Interviewer: The target is a YwqK family antitoxin from a Hydrogenedentes bacterium: MAAKKSKPAPFVKYHRDGTVWAKGQTVDGAPVGYWEWFRKDGVIMRSGYFDENGAQTGEWTTYNRNGDVYKVTSVKSKPPRPKRK

The starting binder is an antibody Fv, numbered sequentially along each chain: VH: DVQLQESGPSLVKPSQTLSLTCSVTGDSIRNAHWSWIRKFPGNRLEYMGFVIFRRGSYYNPSLKSRISITRDTSKNQYYLDLNSVTTEDTATYYCANYPLFYWGQGTLVTVSA VL: DIVLTQSPATLSVTPGNSVSLSCRASQSVSDKLHWYQQKSHESPRLLIKYATTLESGIPSRFSGSGSGTDFTLSINSVETEDFGMYFCQQSDSLPLTFGGGTKLEIK

The two are predicted to dock like this:
């Protein structure tokens, strides 16, 4: 029988003081999809995307201390996954 | 393949709000940043801004007080609102991904009385 | 804002000849410079991404070179279908900016 694919599970991690540090979702412990990171004052610091293999993909955005977009970096294409034969 | 299609009115009166929709097929708008660009008569192109899936937008400072870019992930659409238009806002409007590798067909919007 | 200056503004060429189009940035954009073709009443068509990478489906007579501030689009043996507008665009810094374009026309 083929292994059943896990559904993405919400994930939140906190700074030592209890404020949100990171949030997104995981599949089998690996990050997938859209993720956000926050400073201790609650202001967003970074956001980005992970592919189904947990690798960075798409646009990664840095925010200034006011939460405004400061910089965007696009991840260039990565090697294609091997196809099964 | 990702495809983008602009829609909305082709004629808007001065002082009104220009409102356009971009429909995206072949990918989820959850997976990228999505942009609006316009091309004026005379071939000058202007980057207007982008929306991020869950949070926030970036707007070109030249438009910041007049522009809003929003999205609806359930419809796989994102939107442009440009307030208080004048005849100088007459242009062809395009939707595109970031960093502008996939473009829609464009829609001409004329602002006149 | 990063200014992209394209030259020449208009380039007249006989089909079969080769041409080069210039794009100069007011500050370094590293390799984050992209080239597009746009014909009348059509959307832009990506030709070259990241200064030198030919987009899938684009004829090999197109090529890109340069980095930093000076970039060139080359078309070997221009064909009649190549006439139209060409512009460069940078994605290094916000806002994204475009060159003023080079019109390629038949001589």
């Amino acid at each position: 029988m083929a292994a059943k694919k896990s559904k993405p599970a919400p994930f939140v991690k906190y700074h030592r003081d209890g404020t949100v540090w990171a949030k997104g979702q995981t599949v089998d412990g690996a990050p997938v999809g859209y993720w956000e990171w926050f400073r201790k004052d609650g202001v967003i610091m970074r956001s980005g995307y992970f592919d189904e293999n947990g690798a960075q993909t798409g646009e990664w955005t840095t925010y200034n201390r006011n939460g405004d977009v400061y910089k965007v970096t696009s991840v260039k294409s990565k090697p294609p996954r091997p196809k099964r034969k | 393949d990702v495809q983008l299609q602009e829609s909305g009115p082709s004629l808007v009166k001065p002082s009104q709000t220009l409102s356009l929709t971009c429909s995206v097929t072949g990918d989820s708008i959850r997976n990228a940043h999505w942009s609006w660009i316009r091309k004026f008569p005379g071939n000058r192109l202007e980057y207007m801004g982008f929306v991020i899936f869950r949070r926030g937008s970036y707007y070109n400072p030249s438009l910041k007080s007049r522009i809003s870019i929003t999205r609806d992930t359930s419809k796989n659409q994102y939107y442009l609102d440009l307030n208080s238009v004048t005849t100088e806002d007459t242009a062809t409007y395009y939707c595109a991904n970031y960093p502008l590798f996939y473009w829609g067909q464009g829609t001409l919007v004329t602002v006149s009385a | 804002d990063i200014v992209l200056t394209q030259s020449p503004a208009t380039l007249s060429v006989t089909p079969g000849n080769s041409v080069s189009l210039s794009c100069r940035a007011s500050q370094s954009v590293s390799d984050k410079l992209h080239w597009y073709q746009q014909k009348s009443h059509e959307s832009p068509r990506l030709l070259i991404k990241y200064a030198t990478t030919l987009e899938s489906g684009i004829p090999s007579r197109f090529s890109g070179s340069g980095s930093g501030t000076d970039f060139t689009l080359s078309i070997n043996s221009v064909e009649t279908e190549d006439f139209g507008m060409y512009f460069c665009q940078q994605s290094d810094s916000l806002p994204l900016t475009f060159g003023g374009g080079t019109k390629l026309e038949i001589k």

How does it sit?

Designer: Mostly across the target's strands. Heavy-chain A32, H33 and Y98 cover target Y49, E59, T61 and V72, while CDR-H2 reaches Y34, E36, I44, Y63 and V69. Light-chain D31 and Y50 meet target K76. All structures and outcomes here come from computation, not measurement.

Interviewer: What does H to M at heavy-chain position 33 do?

Designer: It ranks better and becomes the template, the design that later replacements build on. Histidine's hydrogen bonds to target Y49, T61 and E59 give way to methionine lying against E59 and V72, and heavy-chain I52 gains contact with target T61. A flexible, nonpolar side chain may fit this spot more easily.

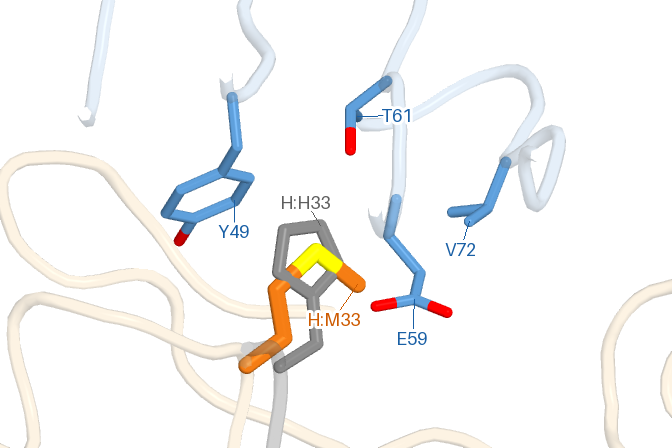
H to M at heavy-chain position 33, with the old side chain gray, the new one orange, and target Y49, E59, T61 and V72 blue. Dashes in these pictures mark polar contacts in a single prediction; the text goes by what most predictions agree on, which may be fewer bonds.

Interviewer: And F to P at heavy-chain position 53?

Designer: It comes out far ahead in the prediction and is carried forward. Phenylalanine rests against target Y34, whereas proline only grazes Y49. However, heavy-chain M33 now reaches target Y49, and heavy-chain R54 no longer sits near the similarly charged target K23, though heavy-chain R55 loses some packing. Proline may shape the loop to its neighbors' advantage.

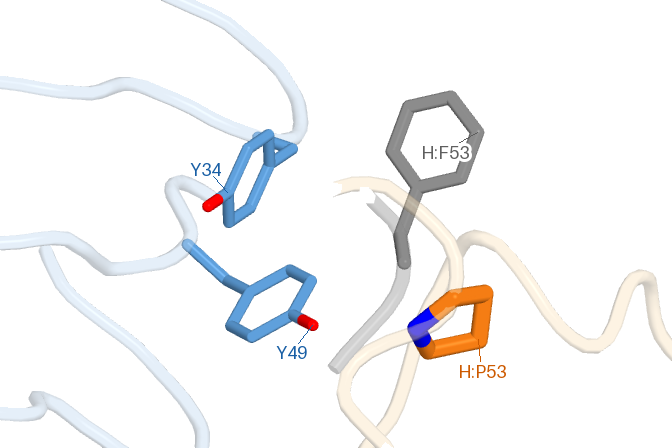
F to P at heavy-chain position 53, with target Y34 and Y49.

Interviewer: What about R to N at heavy-chain position 55?

Designer: It is predicted to impair binding severely. Arginine forms a salt bridge with target E36 and lies along I44 and Y63. Asparagine, shorter and neutral, keeps no consistent contact.

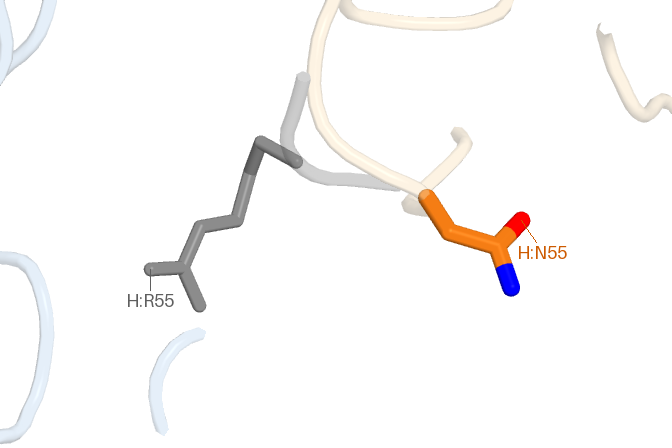
R to N at heavy-chain position 55, with the old binder laid onto the new pose.

Interviewer: And R to S at that position?

Designer: It also ranks far worse. Serine only brushes target Y34, E36 and I44, and the salt bridge is gone. Together these variants suggest the site needs reach and positive charge.

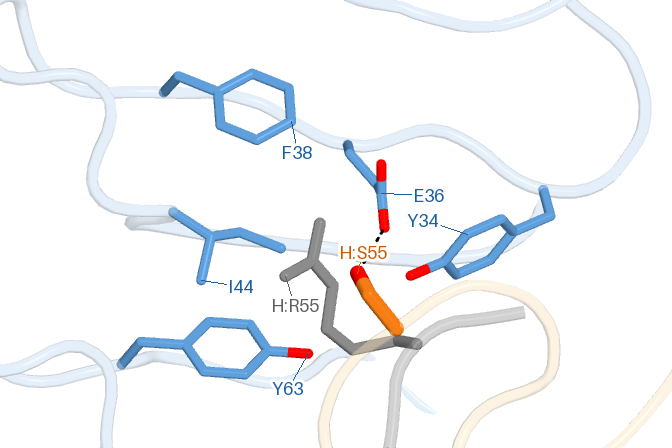
R to S at heavy-chain position 55, with target Y34, E36, I44 and Y63.

Interviewer: How about M to Q at heavy-chain position 33, with L to G at light-chain position 94?

Designer: The pair is computed to be very unfavorable. In the template, methionine contacts target Y49, E59 and V72, and leucine skims V69 and V72. The variant cannot be placed reliably, so its contacts are unknown, and neither replacement can be blamed alone.

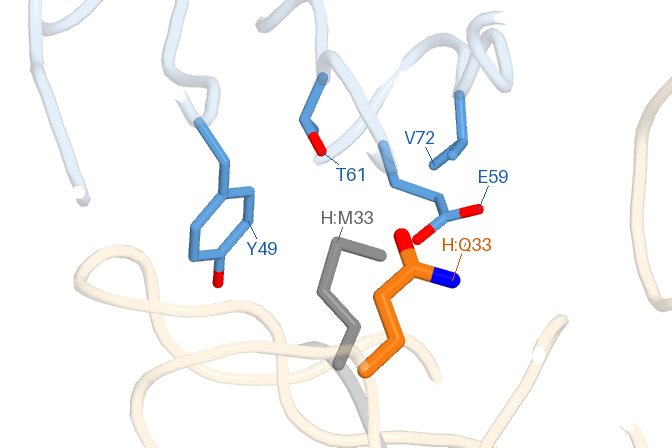
M to Q at heavy-chain position 33, laid onto the template's pose, with target Y49, E59, T61 and V72.

Interviewer: R to Y at heavy-chain position 30?

Designer: It is predicted to be harmless, without a gain, so the template stays. Either side chain only grazes target Y49.

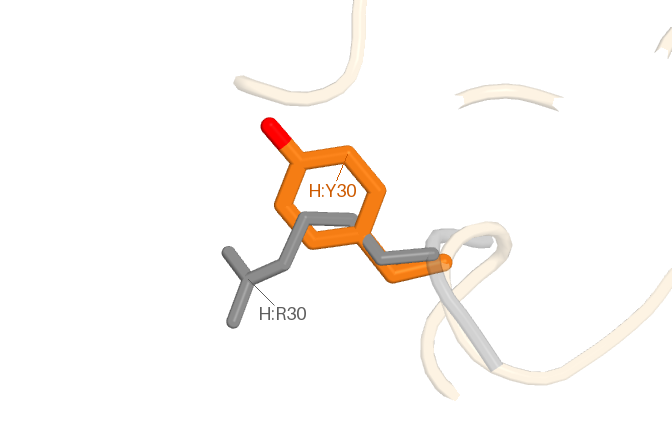
R to Y at heavy-chain position 30.

Interviewer: And N to A at heavy-chain position 31?

Designer: It ranks about level and is not kept. Both residues hardly reach target Y49, so the amide probably contributes little.

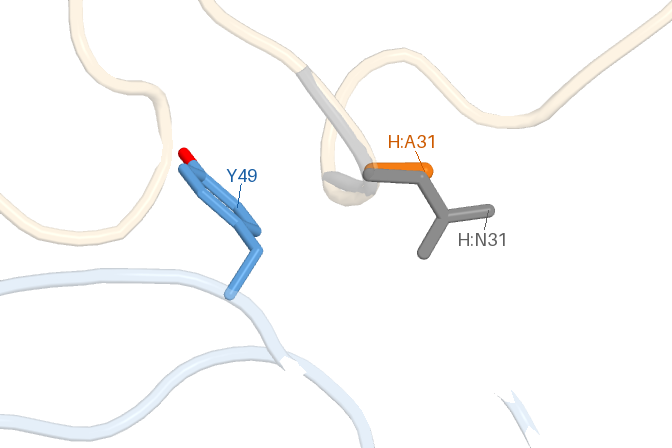
N to A at heavy-chain position 31, with target Y49.

Interviewer: What happens with P to D at heavy-chain position 53?

Designer: It comes out far behind in the prediction. Aspartate trades proline's faint touch on target Y49 for contact with Y34, which does not explain the drop. A looser loop, or negative charge near target E36, might.

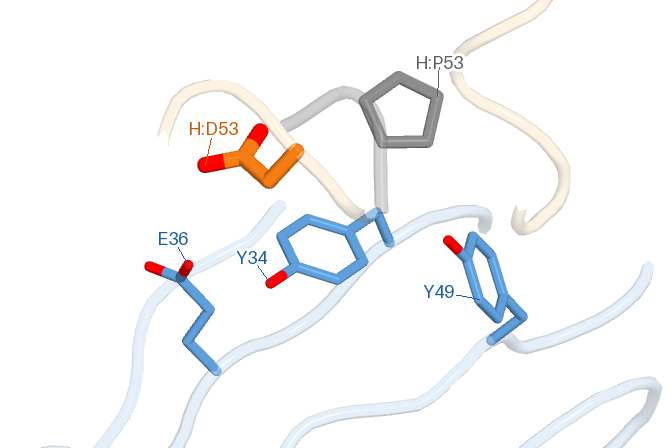
P to D at heavy-chain position 53, with target Y34, E36 and Y49.

Interviewer: Take F to S at heavy-chain position 50, with Y to L at heavy-chain position 98.

Designer: That is predicted to be very harmful. The phenylalanine covers target V69 and V72, and the tyrosine E59 and V72. Without both rings, no dependable pose emerges. Lost cover over the valines is a plausible cause, though each replacement's share is unknown.

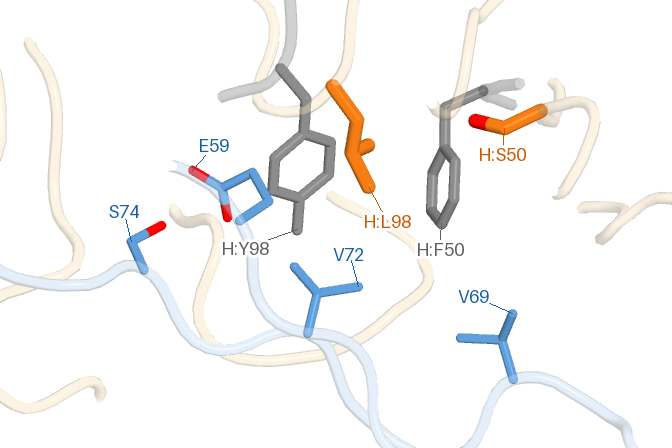
F to S at heavy-chain position 50 and Y to L at 98, with target E59, V69, V72 and S74.

Interviewer: What of A to S at heavy-chain position 32, with R to G at heavy-chain position 54?

Designer: They are computed to be neutral, and the template stands. Serine keeps the hydrogen bond to target Y49, which runs through the backbone. Glycine gives up arginine's hydrogen bond to target Q25 and most of its contact with Y34, so those look dispensable.

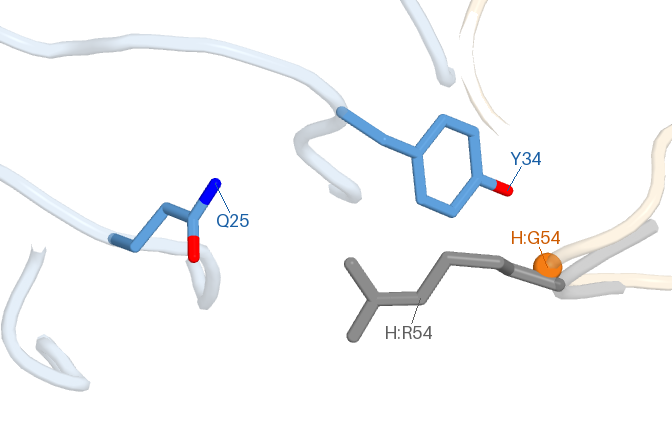
R to G at heavy-chain position 54, with target Q25 and Y34.

Interviewer: And I to F at heavy-chain position 52, with P to Q at heavy-chain position 99?

Designer: This variant ranks far worse. Isoleucine meets target Y34 and T61, while phenylalanine meets T61, Y63 and V69. Glutamine settles against target S74, which proline only skims. Meanwhile heavy-chain M33 loses target V72, and heavy-chain F50 loses target V69. Added bulk may displace useful neighbors, but the replacements' effects cannot be separated.

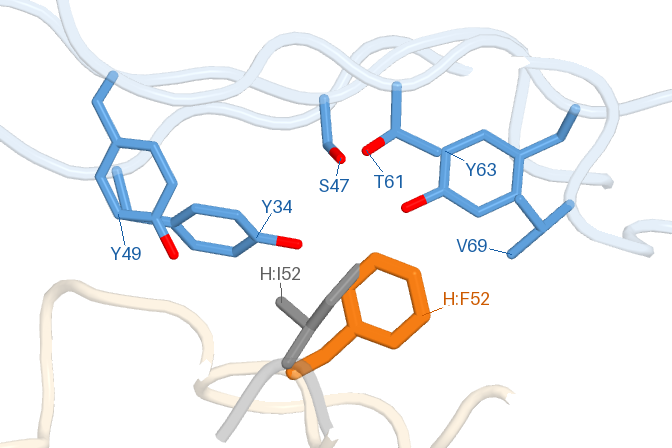
I to F at heavy-chain position 52, with target Y34, T61, Y63 and V69.

Interviewer: Y to E at heavy-chain position 98?

Designer: It is predicted to impair binding greatly. Tyrosine lies against target E59 and V72, and with glutamate the pose becomes uncertain. Removing the ring while placing an acid beside E59 probably costs packing and adds repulsion.

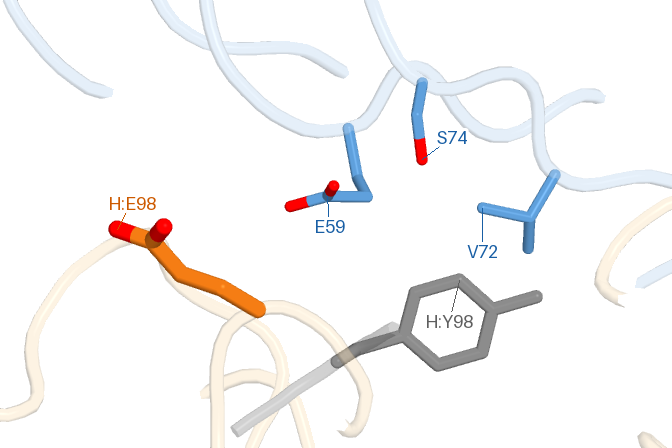
Y to E at heavy-chain position 98, laid onto the template's pose, with target E59, V72 and S74.

Interviewer: How does M to Y at heavy-chain position 33 fare, with D to E at light-chain position 92?

Designer: It ranks worse. Tyrosine keeps methionine's partners and adds a hydrogen bond to target T61, while neither light-chain acid holds a contact. But heavy-chain A32, F50 and I52 lose their respective links to target Y49, V69 and Y34. The ring may crowd the interface, though the pairing leaves that uncertain.

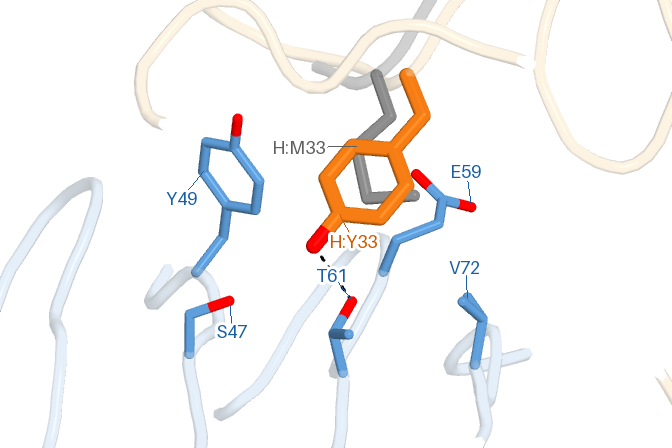
M to Y at heavy-chain position 33, with target Y49, E59, T61 and V72.

Interviewer: And N to M at heavy-chain position 31, with R to I at heavy-chain position 55?

Designer: They come out far behind in the prediction, with no trustworthy pose. In the template, asparagine merely brushes target Y49, while arginine pairs with E36. The earlier single replacements make the lost arginine the likelier cause.

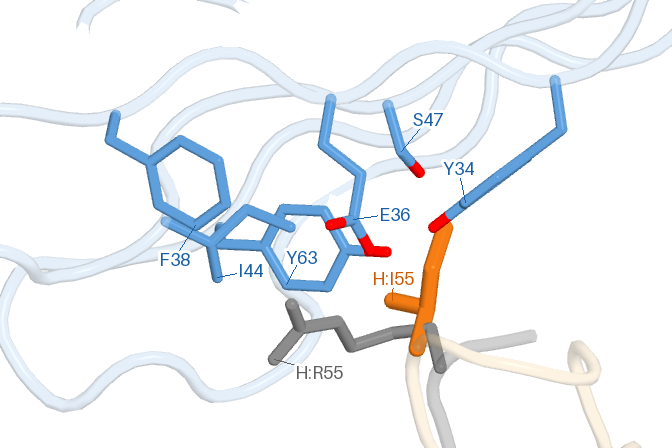
R to I at heavy-chain position 55, laid onto the template's pose, with target E36, I44 and Y63.

Interviewer: What about R to F at heavy-chain position 54?

Designer: It ranks about the same and is not adopted. Phenylalanine keeps contact with target Y34, and the hydrogen bond to Q25 again seems expendable.

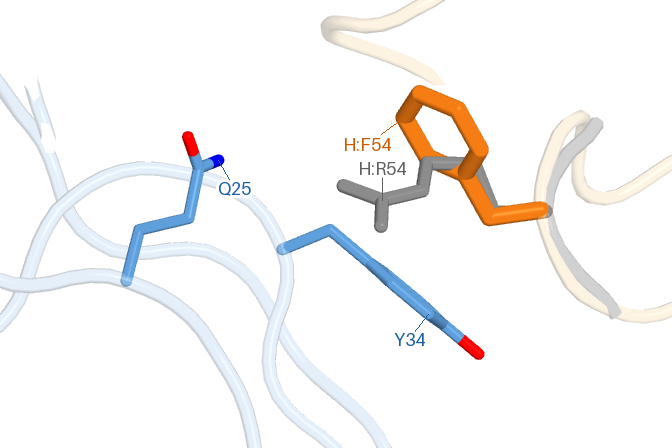
R to F at heavy-chain position 54, with target Q25 and Y34.

Interviewer: And R to L at heavy-chain position 30, with P to N at heavy-chain position 99?

Designer: The pair is predicted to be helpful, and both enter the template. The contacts do not show why. Position 30 still only grazes target Y49, and position 99 target E59 and S74. Heavy-chain I52 even loses target T61, and light-chain K32 comes near the likewise positive target K71. Neither replacement can take the credit alone.

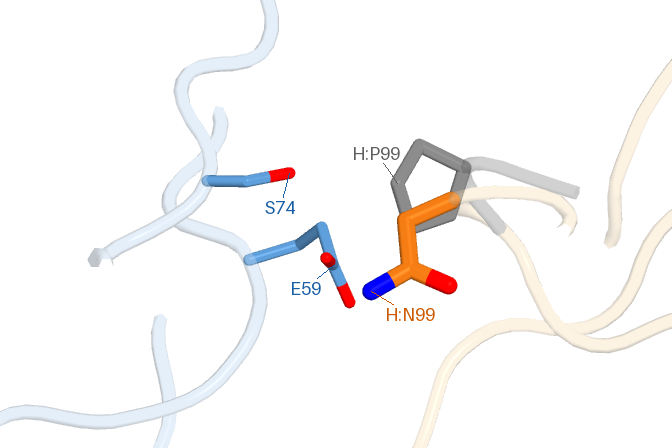
P to N at heavy-chain position 99, with target E59 and S74.

Interviewer: What about D to E at light-chain position 31, with Y to W at light-chain position 50?

Designer: They come out level in the prediction, leaving the template unchanged. Glutamate preserves the salt bridge to target K76, and tryptophan still leans on that lysine while also reaching S74. An acid and a ring seem to serve in either form.

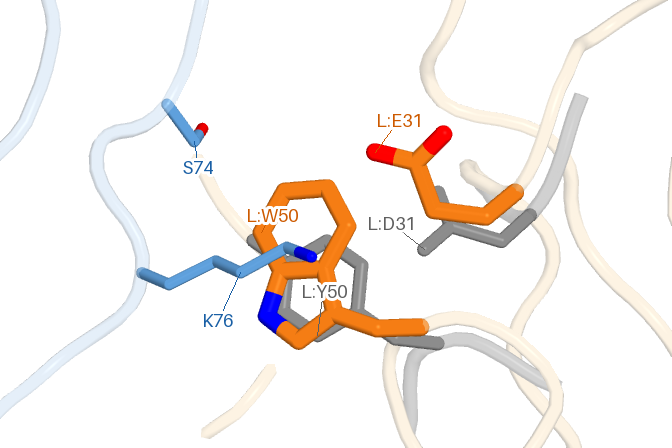
D to E at light-chain position 31 and Y to W at 50, with target S74 and K76.

Interviewer: Which design ranks best overall?

Designer: The one whose heavy chain carries R to L at position 30, H to M at 33, F to P at 53 and P to N at 99. It ranks far better than the start, with a confidently predicted interface: VH: DVQLQESGPSLVKPSQTLSLTCSVTGDSILNAMWSWIRKFPGNRLEYMGFVIPRRGSYYNPSLKSRISITRDTSKNQYYLDLNSVTTEDTATYYCANYNLFYWGQGTLVTVSA VL: DIVLTQSPATLSVTPGNSVSLSCRASQSVSDKLHWYQQKSHESPRLLIKYATTLESGIPSRFSGSGSGTDFTLSINSVETEDFGMYFCQQSDSLPLTFGGGTKLEIK

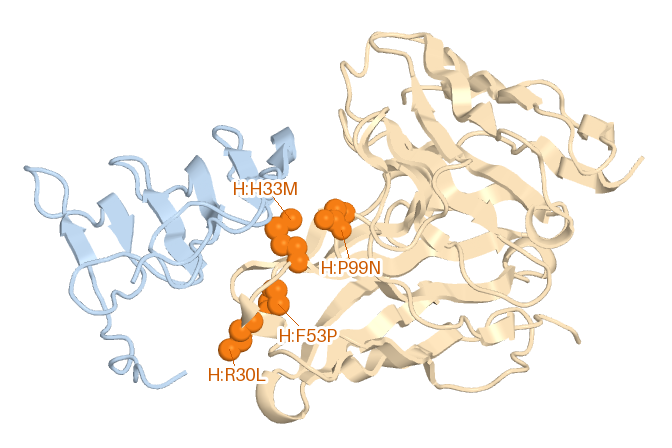
The final complex, with the target pale blue, the binder pale orange, and side chains that differ from the start as orange spheres.

Interviewer: So what does this target want from a binder?

Designer: The predictions favor nonpolar cover across its strands: flexible heavy-chain M33 over target Y49, E59 and V72, aromatic heavy-chain F50 and Y98 around target V69 and V72, and modestly sized heavy-chain I52 against target Y34. They also favor proline at heavy-chain position 53 and the long, positive heavy-chain R55 facing target E36. An acid and a ring from the light chain accompany target K76.

Heavy-chain positions 30, 31 and 54 look tolerant, and heavy-chain L30 and N99 are supported only as a pair. The predictions argue against shortening and neutralizing heavy-chain R55, putting acids at heavy-chain positions 53 or 98, stripping the central rings, and probably adding bulk at heavy-chain positions 33 or 52, where new contacts come at the neighbors' expense.